# A minibinder against a Rhizobium PAS domain-containing protein

A tryptophan on a β-strand is the most distinctive residue of the site considered here, on a PAS domain-containing protein from Rhizobium. The site also includes nonpolar helical side chains, several aspartates and two loops. All structures and outcomes below come from a structure prediction model, and real binding may differ.

Target sequence: MSLTQSGSADIGSAADLAEAGVFTWDLGTDTVYADTTLAALFGFDAEVAQSGQPIIHFLDRIDAVDKPRIAQAIHEAIVTGAAYQQDYDILRPDGTRASVSAFGRCFRDAAGTPSHYAGIVCPKADERAPQDSLFWHCLQAYHLARQCGQWDMVRHLELALREFGHPLRATEAMH

Starting binder, 74 residues: MNFEGYSEAEIELLILIEGLKLRKRAKQEIEKDPDSNSPKMKELREIYDEISRNLYMSEEELEELQERFKKAIQ

Folding the sequences together gives this model.
Amino acid sequence: MSLTQSGSADIGSAADLAEAGVFTWDLGTDTVYADTTLAALFGFDAEVAQSGQPIIHFLDRIDAVDKPRIAQAIHEAIVTGAAYQQDYDILRPDGTRASVSAFGRCFRDAAGTPSHYAGIVCPKADERAPQDSLFWHCLQAYHLARQCGQWDMVRHLELALREFGHPLRATEAMH
Amino acid sequence: MNFEGYSEAEIELLILIEGLKLRKRAKQEIEKDPDSNSPKMKELREIYDEISRNLYMSEEELEELQERFKKAIQ
Repeated sequence: MSLTQSGSADIGSAADLAEAGVFTWDLGTDTVYADTTLAALFGFDAEVAQSGQPIIHFLDRIDAVDKPRIAQAIHEAIVTGAAYQQDYDILRPDGTRASVSAFGRCFRDAAGTPSHYAGIVCPKADERAPQDSLFWHCLQAYHLARQCGQWDMVRHLELALREFGHPLRATEAMH
Repeated sequence: MNFEGYSEAEIELLILIEGLKLRKRAKQEIEKDPDSNSPKMKELREIYDEISRNLYMSEEELEELQERFKKAIQ
């Protein structure tokens, strides 16, 4: 966090990072723990989301046209351990909509069985300021470069992502 | 579980999750007496291992494992 900028710039750095929602999902209890940003994206009460809910509560708020693809992608990420990235629309109970890009990965216990899933959900760039759109595109390129094994590109994209002030820890923890 | 209104992909995901929940319940029961060689404990370990090996289980396979678990703990 940069504290050297004063005025509205100081206020913006922590708030910009809060736009990405973060969750962890205990697969053995089917309990998703979401932060306040993720709760707002899906339209849940923050205390309910932070106390834990089954995955079906989240799936039911995904636009019907996206649901089968997202369920399949999550299932494959759990079984294979591969990094997950998918775009979808959320339909909130109040009738509003959010277009998002979600990133996640499944972790395994000592026996090699899926145990936890963690991820982030970001509003899509086309609903955001141009600087946020640039960040979103760099993040997409970073994940593709990792999938293709282009490690020099990954290194350059990591440096580029640092220019936006977002914590790479959240991105790296989603591996 | 009532799957009315869900796509095949959603149902498959929910079945996987229910299997992983059952696996954890079996582990919790095993941990109550981990050195036991009773038929109950052997069955619970088998249920645990079967789920660990079959993450693409069908609804019918899940229901069979759930019934075996119920019998084992009674």

The binder lays its first helix across the site, while L55 and Y56, in a later loop, add further contacts. Each variant is compared with the parent sequence, meaning the best design up to that point.

## The nonpolar face of the first helix

The first mutation, L13→F, replaces a binder leucine that rests against A71, I74 and H75 on a target helix. Predicted binding is reduced. The model cannot place the variant reliably, which suggests that a rigid aromatic ring fits poorly in the space leucine occupies.

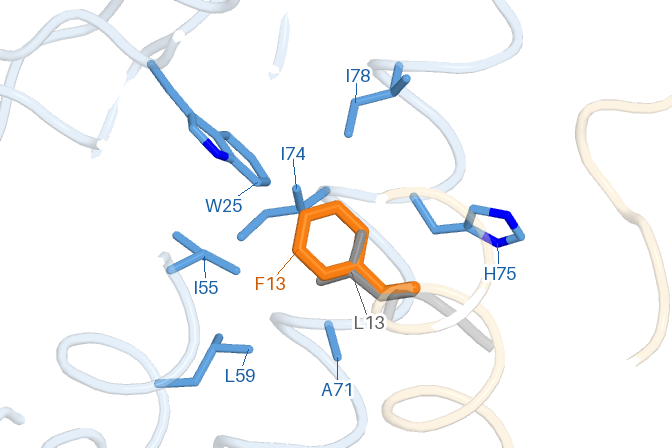
L13→F overlaid on the parent pose near target A71, I74 and H75, with the old side chain gray, the new one orange and target residues blue, as in all close-ups. Each close-up shows one of several predicted models, with close polar atoms joined by dashes; some don't hold up in repeat predictions, and the text doesn't count them.

One turn along, binder I17 lies against the target tryptophan, W25, and against D30. The I17→Y variant is a poorer predicted binder. Its position on the target is uncertain; although tyrosine can stack with tryptophan, there may be too little room for it here.

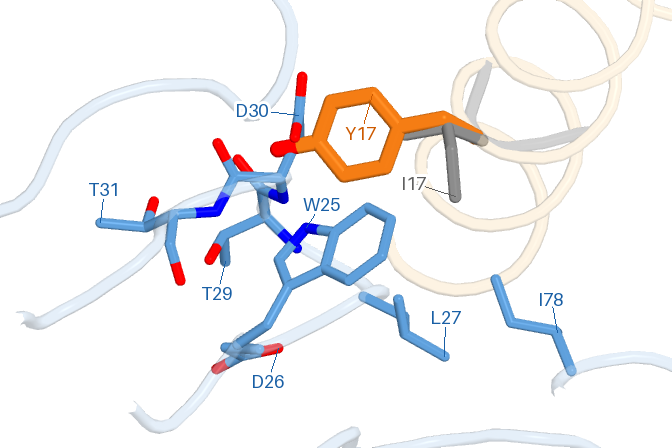
I17→Y overlaid on the parent pose, beside target W25, L27 and D30.

L16→R puts a charge where the binder meets target H75 and I78. This variant is predicted to bind more weakly. No dependable complex emerges, plausibly because a guanidinium group is costly to bury against a largely nonpolar patch.

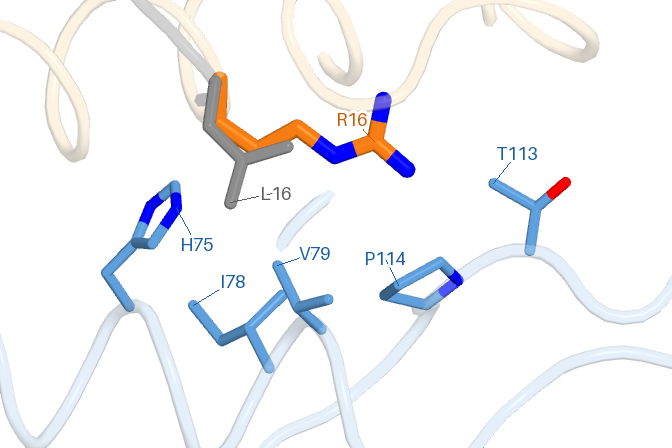
L16→R with target H75, I78 and V79.

## The second helix at the rim

Y48, on the binder's second helix, only grazes target A111. With Y48→H, predicted binding is improved, and the variant becomes the parent sequence. The histidine makes no persistent contact with the target, so the contacts do not explain the gain.

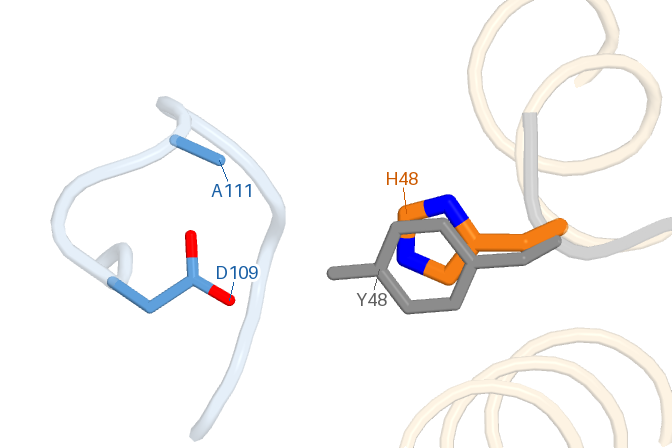
Y48→H with target D109 and A111.

## Around the target's strand and loops

Binder K21 runs along target G28, T29 and D30, and K21→R keeps its positive charge. The variant is far inferior by the score. The model loses confidence in the complex, so charge alone is evidently insufficient; this turn in the target may need the slimmer tip of lysine.

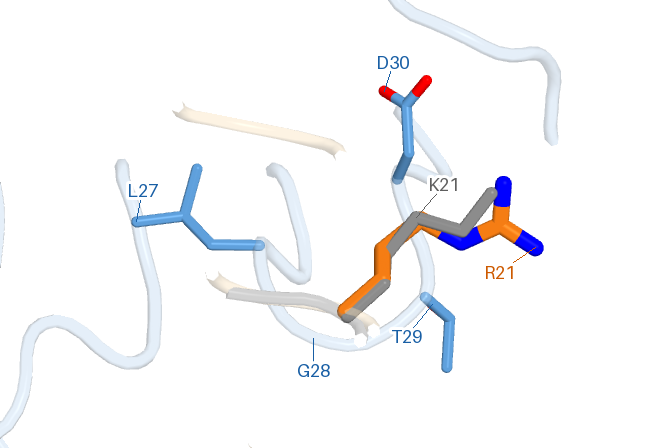
K21→R with target G28, T29 and D30.

I17→M offers target W25 and D30 a flexible, unbranched side chain in place of isoleucine. Predicted binding is reduced. The binding mode is again unresolved, and since methionine is also hydrophobic, the shape of isoleucine probably matters.

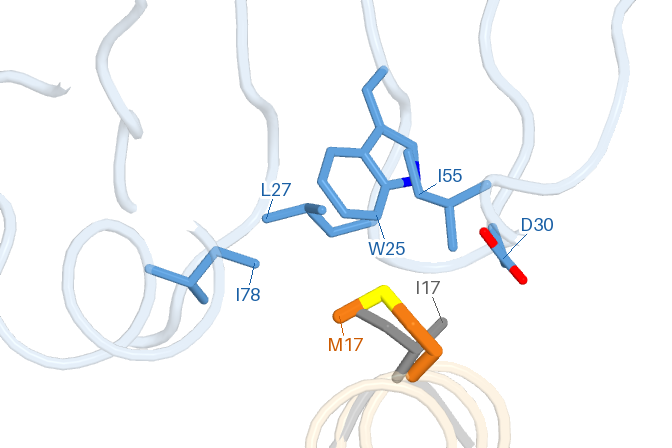
I17→M with target W25, L27 and D30.

Binder R23 lies against target T113 and forms a hydrogen bond with it; in the starting design it also pairs with target D109. The R23→W variant is a much poorer predicted binder. It has no well-defined placement. A bulky, neutral indole probably cannot reproduce the reach and polar interactions of arginine at this loop.

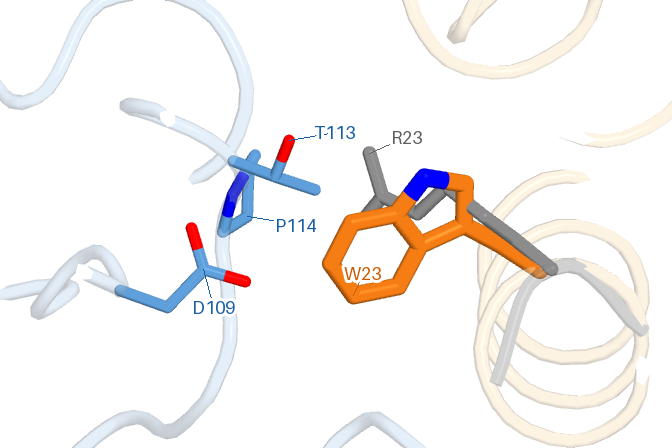
R23→W overlaid on the parent pose, near target D109, T113 and P114.

L55→V shortens the binder loop residue that touches target P114. The variant is predicted to bind far more weakly. With no trustworthy complex to inspect, one inference is that valine, which branches close to the backbone, cannot reach the target surface.

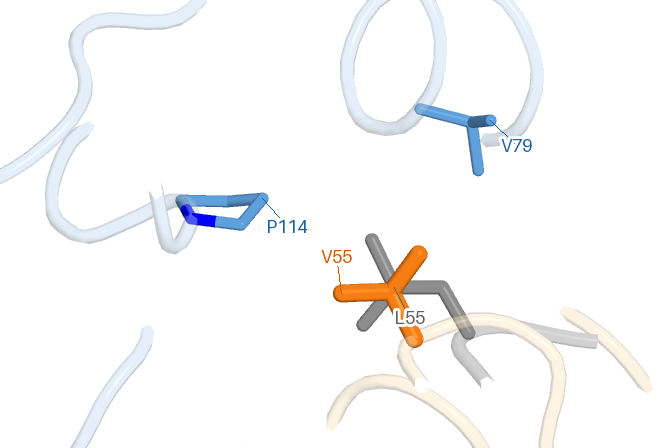
L55→V with target V79 and P114.

I17→N places a small polar amide at the binder's contact with target W25 and D30. Predicted binding is greatly reduced. The model finds no convincing arrangement. Together with the tyrosine and methionine variants, this suggests that the position needs both nonpolar character and a compact, branched shape.

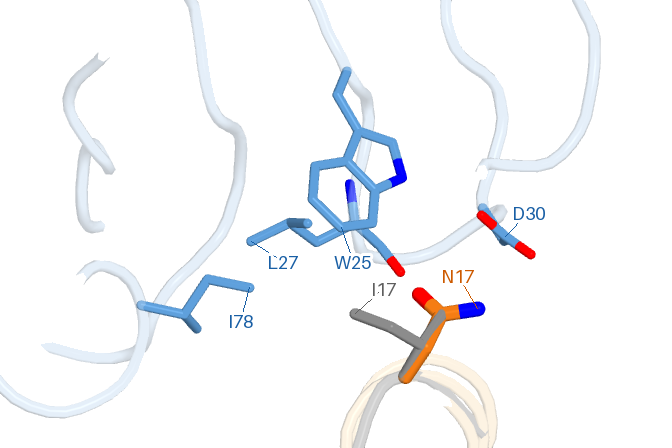
I17→N with target W25, L27, D30 and I78.

In K21→H, a ring replaces the binder lysine that follows target G28, T29 and D30. The result is a poorer predicted binder. Its docking is uncertain. Histidine is shorter and mostly neutral, and like arginine it ends in a flat group, so lysine may be favored for combining a narrow, flexible chain with a charge near D30.

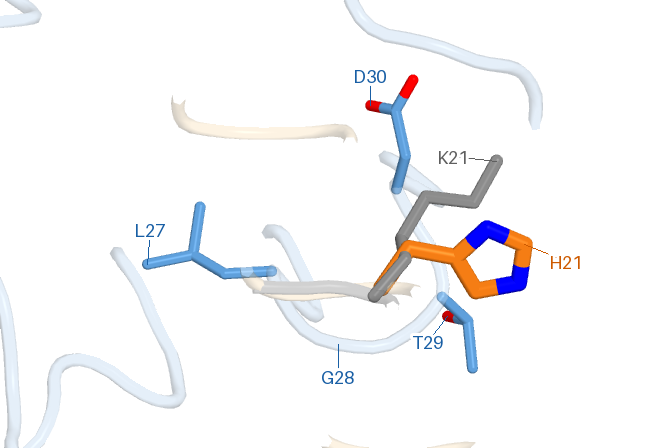
K21→H with target G28, T29 and D30.

Binder K24 forms a salt bridge with target D26 and touches G28. The K24→R variant is superior by the score and is carried forward alongside H48. Arginine keeps both contacts, although a hydrogen bond from binder Y56 to target E76 disappears. The guanidinium group may engage the carboxylate with better geometry, a benefit that the same exchange does not bring at position 21.

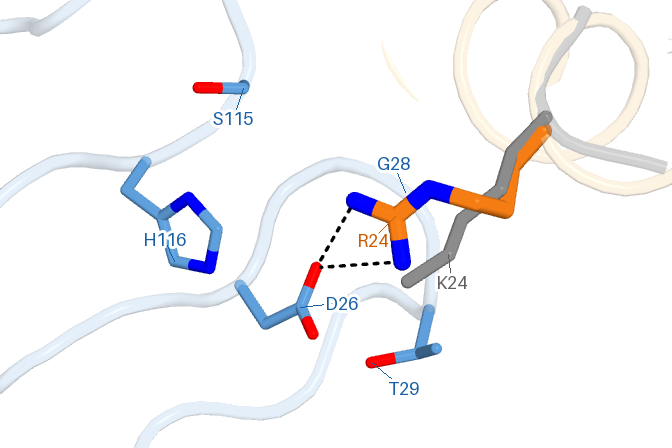
K24→R with target D26, G28 and T29.

## Hydrophobic contacts in helix and loop

L20→M alters the binder residue that sits against target L27. Predicted binding is essentially unchanged, and the parent sequence keeps leucine. Methionine retains the L27 contact and also reaches target T113, but the added contact may merely offset the cost of ordering a more flexible chain.

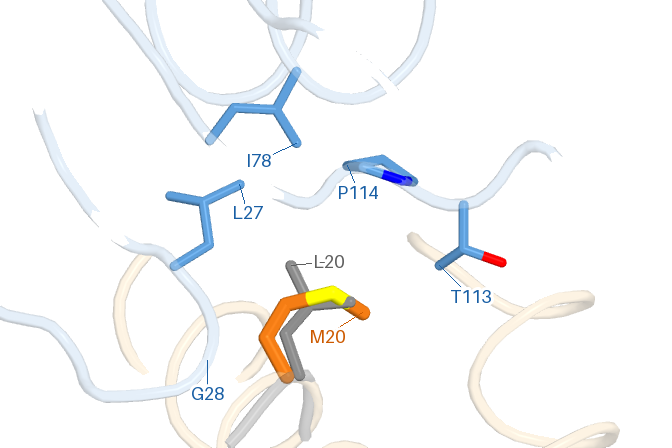
L20→M with target L27 and T113.

L13→F is now made in the parent sequence carrying H48 and R24, where the leucine still meets target A71, I74 and H75. The variant is predicted to bind much more weakly. As before, the complex is poorly defined, and the same direction of change in two backgrounds supports a limit on bulk at this position.

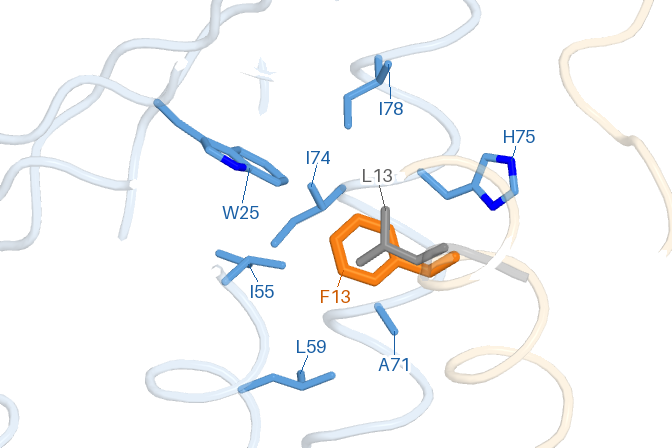
L13→F with target A71, I74, H75 and I78.

In this parent sequence, binder L55 touches both V79 and P114 of the target. L55→R leaves predicted binding about the same and is not retained. Arginine keeps the V79 contact but gives up P114. Its long aliphatic stem may stand in for leucine as the shorter valine cannot, with the charge presumably facing solvent.

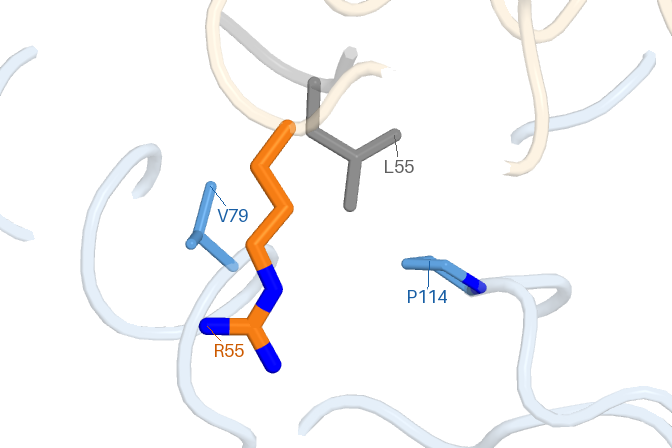
L55→R with target V79 and P114.

L16→M exchanges one hydrophobic side chain for another against target H75 and I78. The variant is level with the parent sequence by the score, so leucine stays. Methionine makes the same contacts. Given the arginine result, this position seems to tolerate a change of shape more readily than a charge.

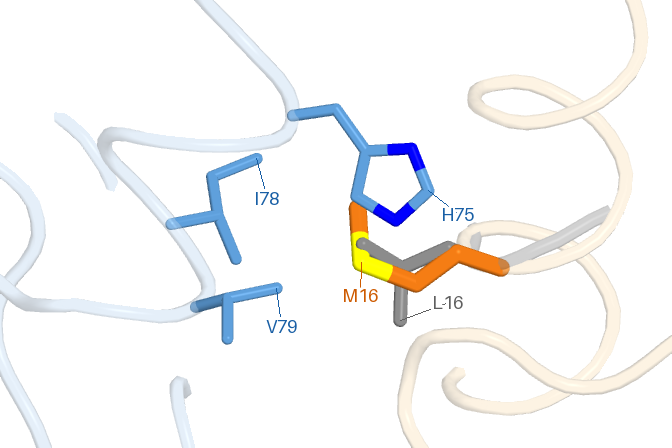
L16→M with target H75, I78 and V79.

## The binder's amino-terminal region

E12, early in the binder's first helix, makes only glancing contact with target H75. The E12→P variant is a better predicted binder and becomes the parent sequence. Proline settles against H75, while binder Y6 loses its hydrogen bond to target D60 and binder S7 its contact with target P68. Proline usually disrupts helices, but near the start of one it may be accommodated; the new packing or a shift in the preceding residues could account for the gain.

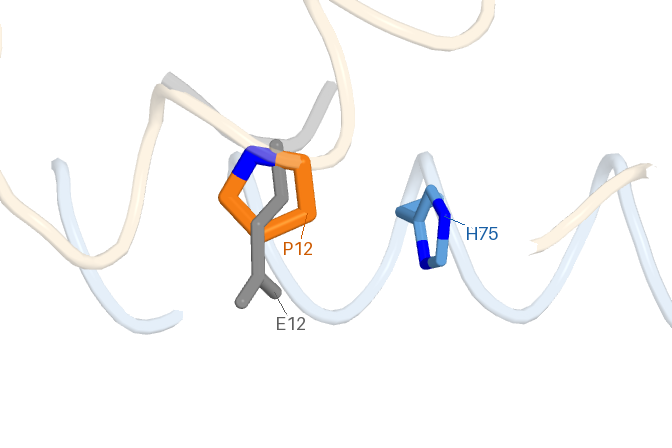
E12→P with target H75.

Y6→R changes a binder loop residue that now touches only target I56. Predicted binding is improved, and the mutation is kept. Arginine preserves the I56 contact and adds a salt bridge to target D60, which probably outweighs any repulsion from the nearby target K67.

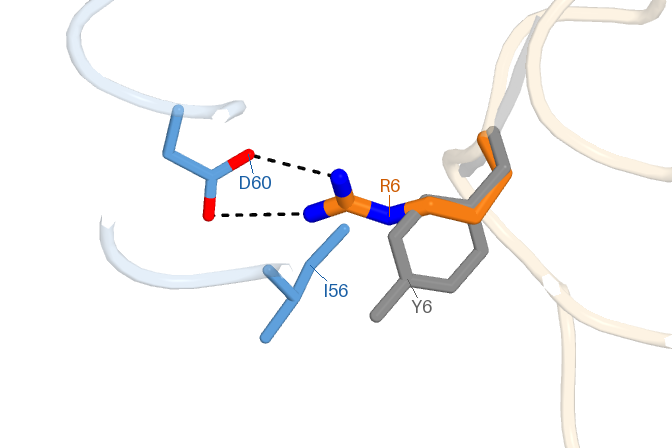
Y6→R with target I56 and D60.

## The resulting complex

The best design carries Y6→R + E12→P + K24→R + Y48→H. It is a far better predicted binder than the starting design, and its interface is modelled with confidence.

Final sequence: MNFEGRSEAEIPLLILIEGLKLRRRAKQEIEKDPDSNSPKMKELREIHDEISRNLYMSEEELEELQERFKKAIQ

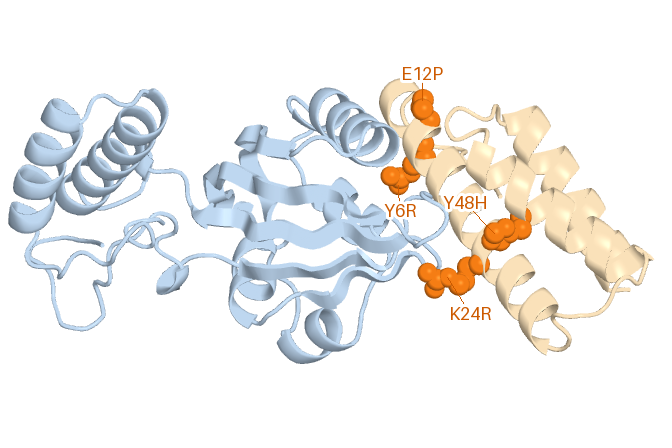
The whole final complex, with the target pale blue, the binder pale orange and the side chains that differ from the start as orange spheres.

## What the target asks of a binder

The predictions favor an aliphatic stripe along the binder's first helix: leucine at 13 against target I74 and H75, isoleucine at 17 against target W25, and leucine or methionine at 16 and 20 against target I78 and L27, respectively. In the binder's later loop, position 55 appears to need enough length to reach the target around V79 and P114, which leucine or arginine provides.

Around this stripe, the predictions favor basic side chains facing the target's aspartates: arginine at 6 for D60, at 23 for D109 and T113, and at 24 for D26, but lysine at 21 beside D30. Proline at 12 and histidine at 48 are also preferred, for less certain reasons.

The predictions argue against aromatic bulk at binder positions 13, 17 and 23, methionine or asparagine at 17, arginine at 16, arginine or histidine at 21, and a side chain as short as valine at 55.